The starting design is a 63-residue minibinder with one strand and three helices, set against a dehydratase from Gammaproteobacteria.

Target sequence: MKKTLWIDPEHPCLPGHFPGQPVVPGVLLLDAVQAALEEELGQMHALRLVQVKFLRPLLPAQAAQLTLEPSGKGGWRFHIQHGDESIARGEVMAS

Starting design: MEDVDVEIPIKTFRRLLDRLIEFLKNGGKPEDAWKILRELLKSEDEEVRKSAKVLFKFYFAGQ

Computed backbone of the complex, before any changes:
Amino acid sequence: MKKTLWIDPEHPCLPGHFPGQPVVPGVLLLDAVQAALEEELGQMHALRLVQVKFLRPLLPAQAAQLTLEPSGKGGWRFHIQHGDESIARGEVMAS
Amino acid sequence: MEDVDVEIPIKTFRRLLDRLIEFLKNGGKPEDAWKILRELLKSEDEEVRKSAKVLFKFYFAGQ
Repeated sequence: MKKTLWIDPEHPCLPGHFPGQPVVPGVLLLDAVQAALEEELGQMHALRLVQVKFLRPLLPAQAAQLTLEPSGKGGWRFHIQHGDESIARGEVMAS
Repeated sequence: MEDVDVEIPIKTFRRLLDRLIEFLKNGGKPEDAWKILRELLKSEDEEVRKSAKVLFKFYFAGQ
């Protein structure tokens, strides 16, 4: 599945992450992964982060694309990118 | 880069994330949110501790 991510430049988490250098926090990216999985699977109890790598910062107002694919181990692989640049990737398991 | 085996208890995590966002939206300061989070890391509630660790790691600790 694919979803577009866009964090409003006025999001309340941005001033503190980080003052003078706003960057979309990883927690918001992970929240988006969890929400996308709920759309795919229905309600879940927990999300286990098997591996998460943050490769490049995502700036406010930069559009990003989230892709989710089954990993073949009962888990899900995610990738967040802005254009051709990888922002974050990893593997999660829903329970 | 994080190789972590971390579990997010979804309902509790969402509740804490929403409270953090609301606190900041209403003019709360990140350093005060950080002090509260440190106490949540010591909570007797396992889901609160796990959720606080996620917030710490992926908001305050430079992720």

The binder's strand pairs with the target's backbone at Leu47 and Leu49. Its first helix runs from Ile10, beside target Gln34 and Met44, across target Val27 to the loop around target Pro12. From its third helix, Phe58 sits among hydrophobic target side chains, while Tyr59 reaches target Cys13, His17 and Pro25.

Every structure and binding effect described here is a computational prediction, not a measurement. Each trial makes one or more replacements in the template, the best binder design so far, and is compared with it.

## Trial 1

Q: What does M1I/F13Q do to the design?

A: The modelled interface deteriorates sharply. Binder Met1 rested against target Lys53 and binder Phe13 against target Val27, but the variant cannot be placed reliably. Losing a hydrophobic ring may matter, though the two effects cannot be separated.

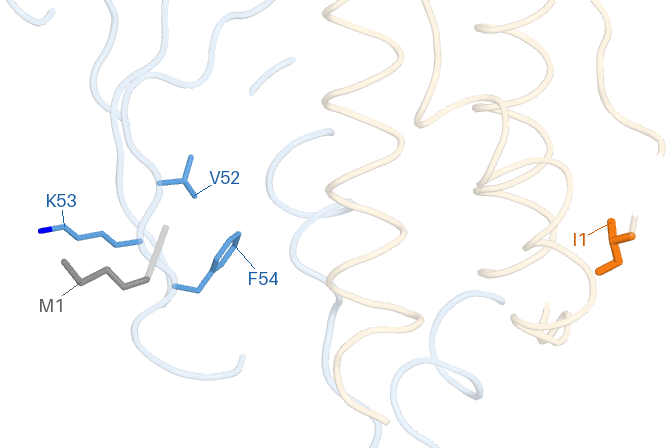
M1I, overlaid on the template's position, with the old side chain gray, the new one orange, and target Val52, Lys53 and Phe54 blue. Here and below, any dashes link polar atoms that lie close in one sampled model; the text follows the consensus of the predictions, so the two can differ.

## Trial 2

Q: How does F58I, in the third helix, fare?

A: By the model, it is far less likely to bind. Isoleucine still meets target Gly26, Val27 and Phe54, but loses Leu30, Leu49 and the backbone hydrogen bonds to Gly26 and Val27. This hydrophobic patch seems to need a ring's reach and shape.

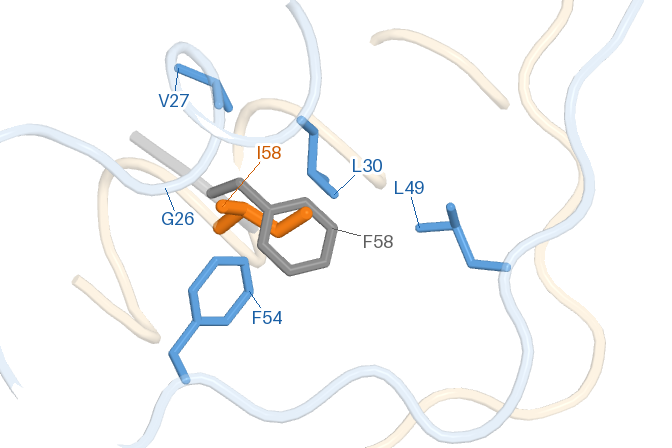
F58I with target Gly26, Val27, Leu30, Leu49 and Phe54.

## Trial 3

Q: What follows from I10Y/Y59M?

A: A large deterioration of the modelled interface. Binder Tyr10 gains a hydrogen bond to target Glu38, but binder Met59 trades target Cys13, His17 and Pro25 for Val27. Either replacement could be responsible.

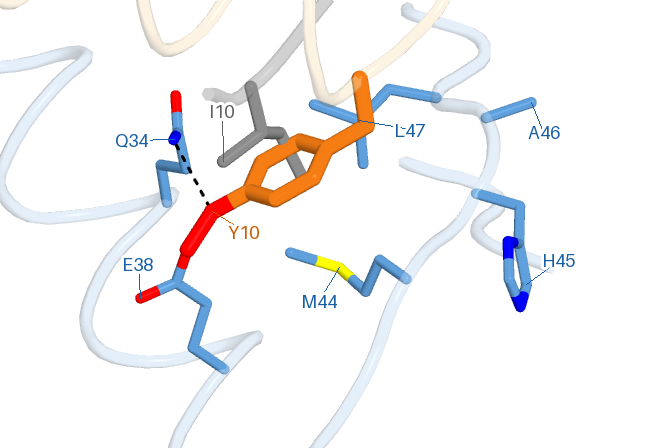
I10Y with target Gln34, Glu38 and Met44 through Leu47.

## Trial 4

Q: What happens with G62N, in the binder's tail?

A: The modelled interface deteriorates. Both residues only graze target Phe18, but neighbouring binder Gln63 loses its backbone hydrogen bond to target Gly26 and its contact with target Phe54. Glycine's flexibility may let the tail settle there.

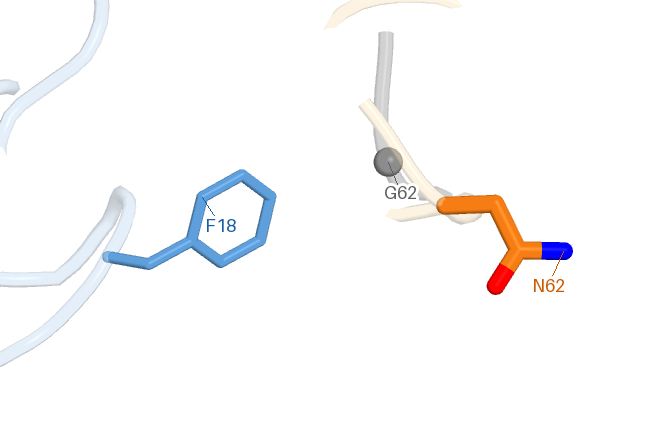
G62N beside target Phe18.

## Trial 5

Q: How does the first helix take K11D/K25I?

A: Binding becomes less likely, by the model. Binder position 11 loses a faint contact with target Gln43, while position 25 still meets target Pro12. These contacts explain little; removing two positive charges and adding a negative one may contribute.

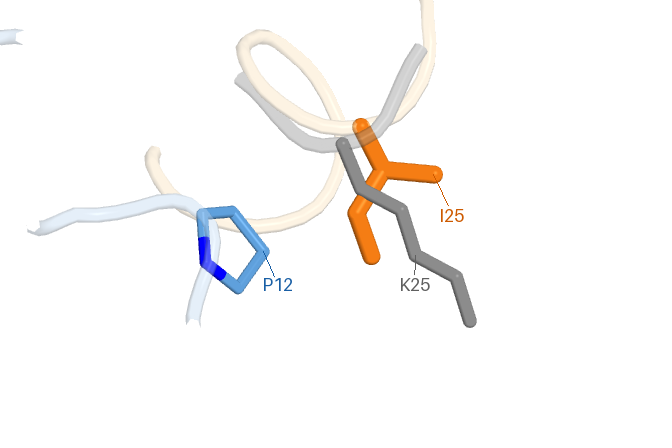
K25I beside target Pro12.

## Trial 6

Q: What does Y59V do?

A: It makes the modelled interface deteriorate. Valine meets target Val27, giving up tyrosine's hydrogen bond to the target Cys13 backbone and its contacts with Cys13, His17 and Pro25. It is probably too short for that loop, and it has no hydroxyl.

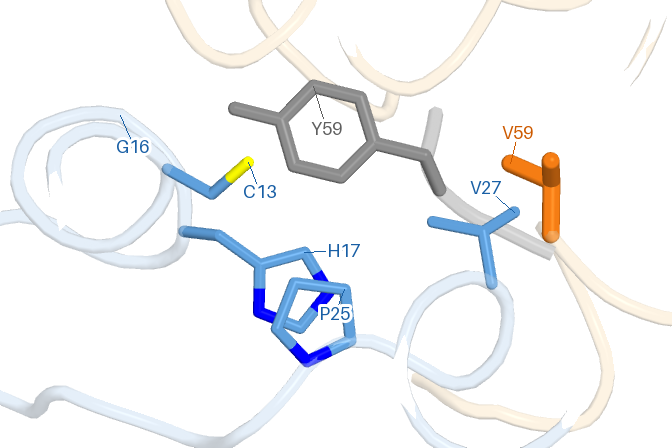
Y59V with target Cys13, Gly16, His17, Pro25 and Val27.

## Trial 7

Q: What comes of I10T/F58Y?

A: The modelled interface improves, and both replacements enter the template. Binder Thr10 gives up target Leu47 but adds hydrogen bonds from its hydroxyl to the backbone of target Met44 and His45, and from its backbone to target Gln34. Binder Tyr58 keeps phenylalanine's contacts. Satisfying exposed backbone groups is a plausible benefit, though neither replacement is tested alone.

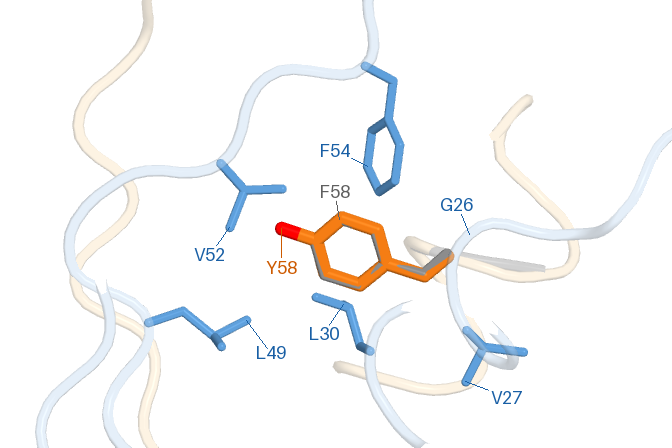
F58Y with target Gly26, Val27, Leu30, Leu49, Val52 and Phe54.

## Trial 8

Q: What is the effect of E22D, in the first helix?

A: Predicted binding is about the same, and the template stands. The side chain shortens but keeps its charge, and neither version makes lasting contact with the target.

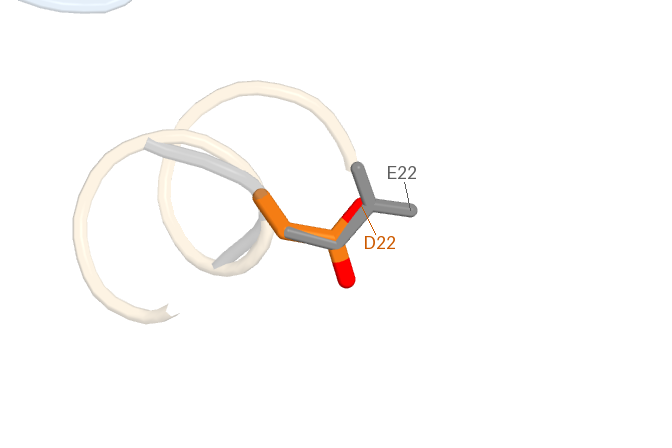
E22D, with no target residue near enough to show.

## Trial 9

Q: How does the binder's strand respond to V6I/E7T?

A: The modelled interface holds level, and neither replacement is kept. Binder Ile6 adds packing to its backbone hydrogen bond with target Leu49, while binder Thr7 only brushes target Ala46, where glutamate rested. The effects may be small or may cancel.

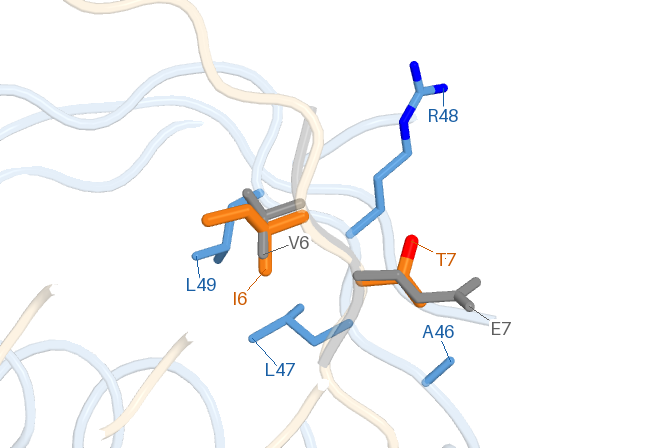
V6I/E7T along target Ala46 through Leu49.

## Trial 10

Q: What about Y59K?

A: The model finds it less likely to bind. Lysine loses the hydrogen bond to target Cys13 and only skims target His17 and Pro25. A flexible, charged chain seems a poor substitute for the flat ring.

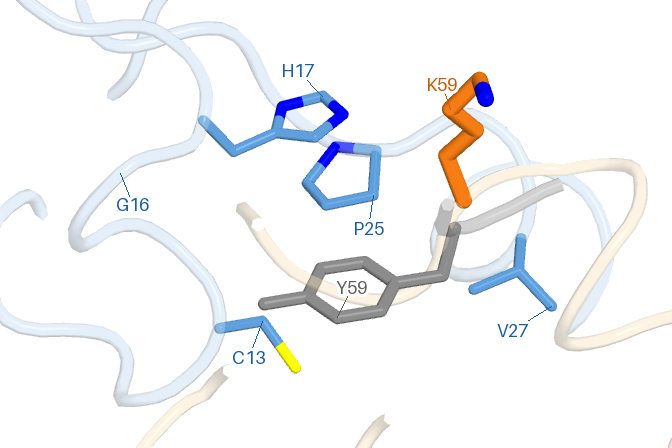
Y59K with target Cys13, Gly16, His17, Pro25 and Val27.

## Trial 11

Q: Where does I21N, in the first helix, lead?

A: To a design less likely to bind, by the model. Isoleucine lay against target His11 and Pro12, which asparagine hardly reaches. Their rings probably favor a nonpolar partner over an amide that prefers water.

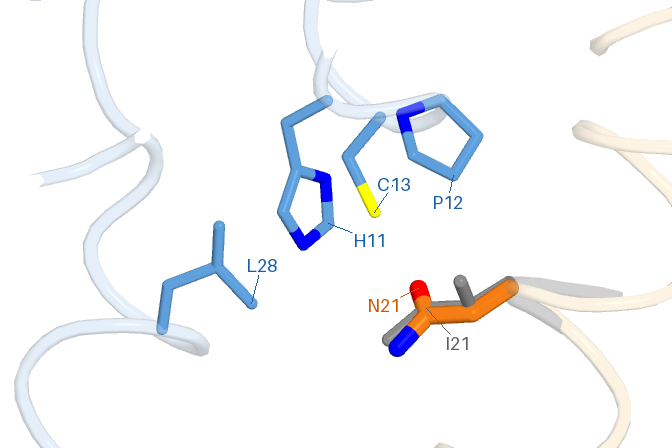
I21N with target His11, Pro12, Cys13 and Leu28.

## Trial 12

Q: What does P9N/L55I bring?

A: An improved modelled interface, so this variant becomes the template. Binder position 9, in the strand, stays at the fringe of target His45, and position 55, in the third helix, at the fringe of target Val27. Elsewhere, binder Val6, Glu7 and Phe13 gain packing with target Leu49, Arg48 and Asp31 respectively, while binder Ile8 and Tyr58 lose target Leu49. The binder may sit a little differently, but the contacts give no clear cause.

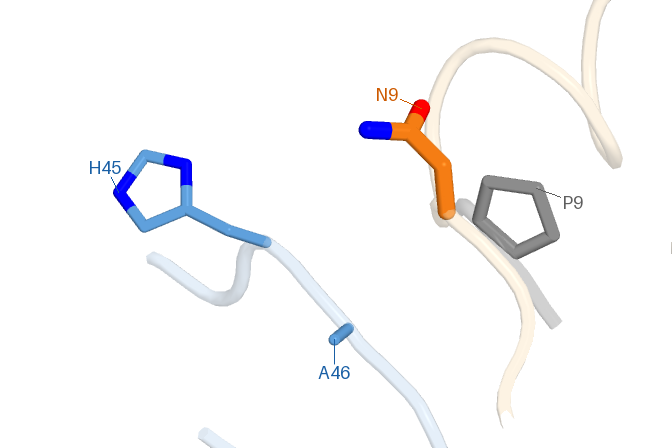
P9N beside target His45 and Ala46.

## Trial 13

Q: How does V6I fare alone?

A: It is about as likely to bind, by the model, so binder Val6 stays. Both residues lie against target Leu49 and hydrogen-bond to its backbone, apparently leaving the extra carbon little to add.

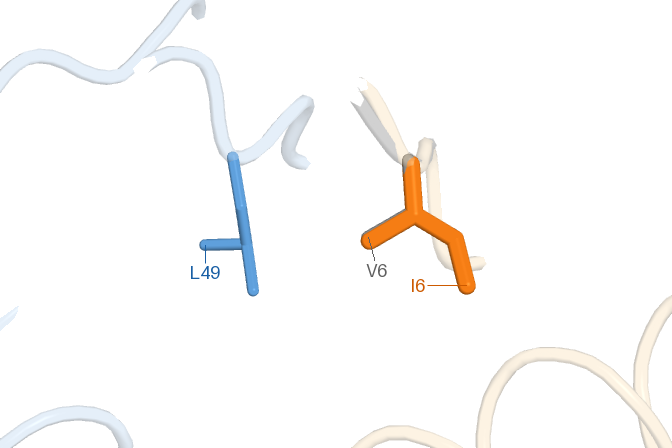
V6I beside target Leu49.

## Trial 14

Q: What happens with D3N, in the binder's opening loop?

A: The modelled interface is essentially unchanged, and the template stands. Aspartate and asparagine both make only glancing contact with target Val50 and Gln51, so the charge seems unimportant.

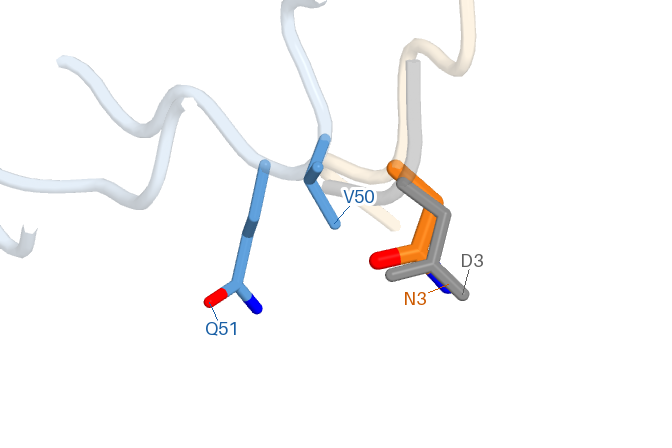
D3N beside target Val50 and Gln51.

## Trial 15

Q: What results from K25G?

A: Predicted binding holds steady, and the replacement is not kept. Glycine loses most of lysine's contact with target Pro12, suggesting that this contact contributes little.

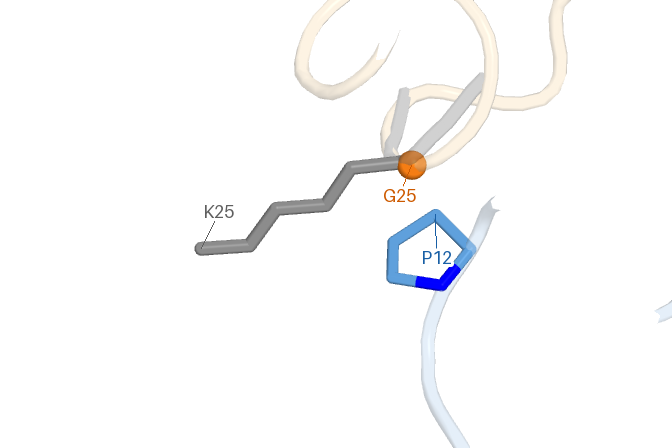
K25G beside target Pro12.

## Trial 16

Q: What does M1S do at the binder's tip?

A: The design is more likely to bind, by the model, and Ser1 joins the template. Methionine leaned on target Gln51, whereas serine hydrogen-bonds to it. A small polar residue probably suits that amide better.

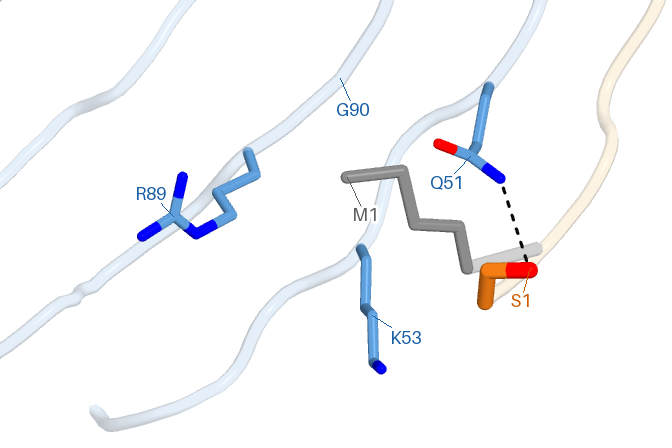
M1S with target Gln51, Lys53, Arg89 and Gly90.

## Trial 17

Q: How does Y59E turn out?

A: The modelled interface deteriorates. Glutamate keeps a hydrogen bond from its backbone to target His17, but loses the one to target Cys13 and the packing with Cys13, His17 and Pro25. As with valine and lysine, the missing ring and hydroxyl are the likely cause.

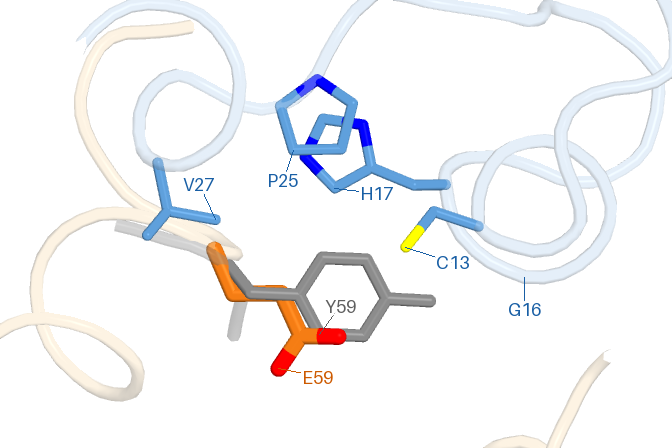
Y59E with target Cys13, Gly16, His17, Pro25 and Val27.

## Trial 18

Q: What is the result of L20F/K29T?

A: The model sees no real difference, so neither is carried forward. Binder Phe20, in the first helix, reaches target Cys13 where leucine did not, with no evident benefit. Binder position 29, in a loop, stays clear of the target.

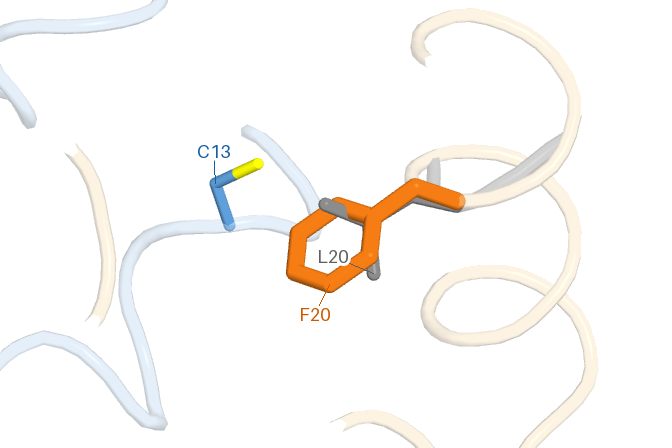
L20F beside target Cys13.

## Trial 19

Q: What comes of D3N/E47D?

A: The modelled interface stays much the same, and the template is retained. Binder position 3 still only brushes target Val50 and Gln51, and position 47, in the third helix, has no regular target partner with either acid.

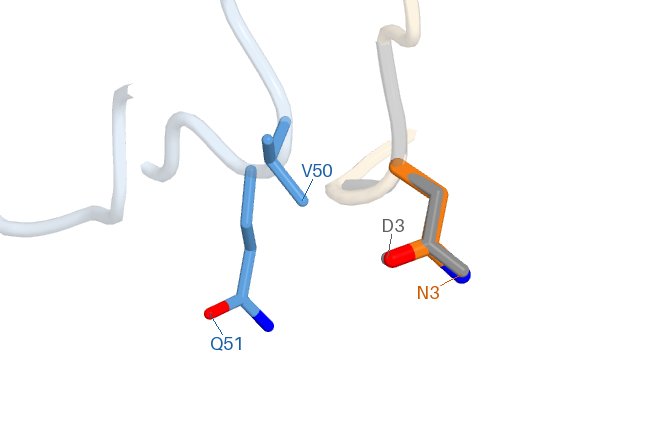
D3N with target Val50 and Gln51.

## What the target wants

The best design overall carries M1S/P9N/I10T/L55I/F58Y. Its interface is predicted with confidence, and by the model it is far more likely to bind than the starting design.

Final design: SEDVDVEINTKTFRRLLDRLIEFLKNGGKPEDAWKILRELLKSEDEEVRKSAKVIFKYYFAGQ

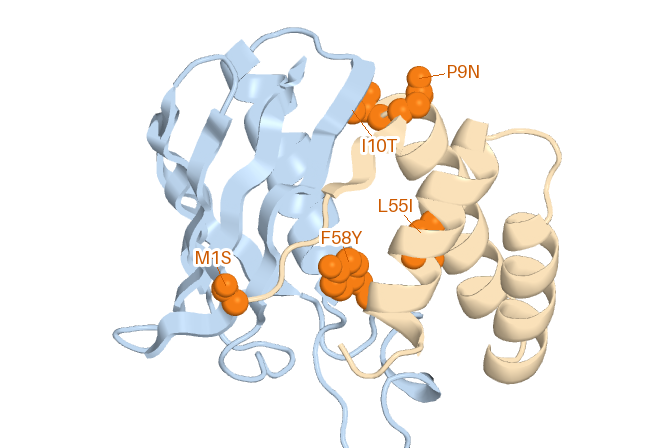
The whole final complex, with the target pale blue, the binder pale orange and side chains that differ from the start as orange spheres.

The predictions favor a binder whose opening residues pair with the target's backbone from His45 to Val52, supported by salt bridges from binder Asp5 to target Arg48 and from binder Arg14 to target Asp31 and Glu38. Small hydrogen-bonding residues suit the ends of that stretch: serine at binder position 1 and apparently threonine at 10, which arrived together with Tyr58.

They also favor an aromatic ring at binder position 58, among target Val27, Leu30 and Phe54, and tyrosine at 59, against target Cys13, His17 and Pro25. Along the first helix, binder Phe13 and Leu17 cover target Val27, and a nonpolar side chain at binder position 21 suits target His11 and Pro12. Glycine is preferred to asparagine at binder position 62, while positions 3, 6 and 22 tolerate conservative replacements. By the model, the main things to avoid are removing the ring at binder position 58 or 59 and making the first helix's hydrophobic face polar.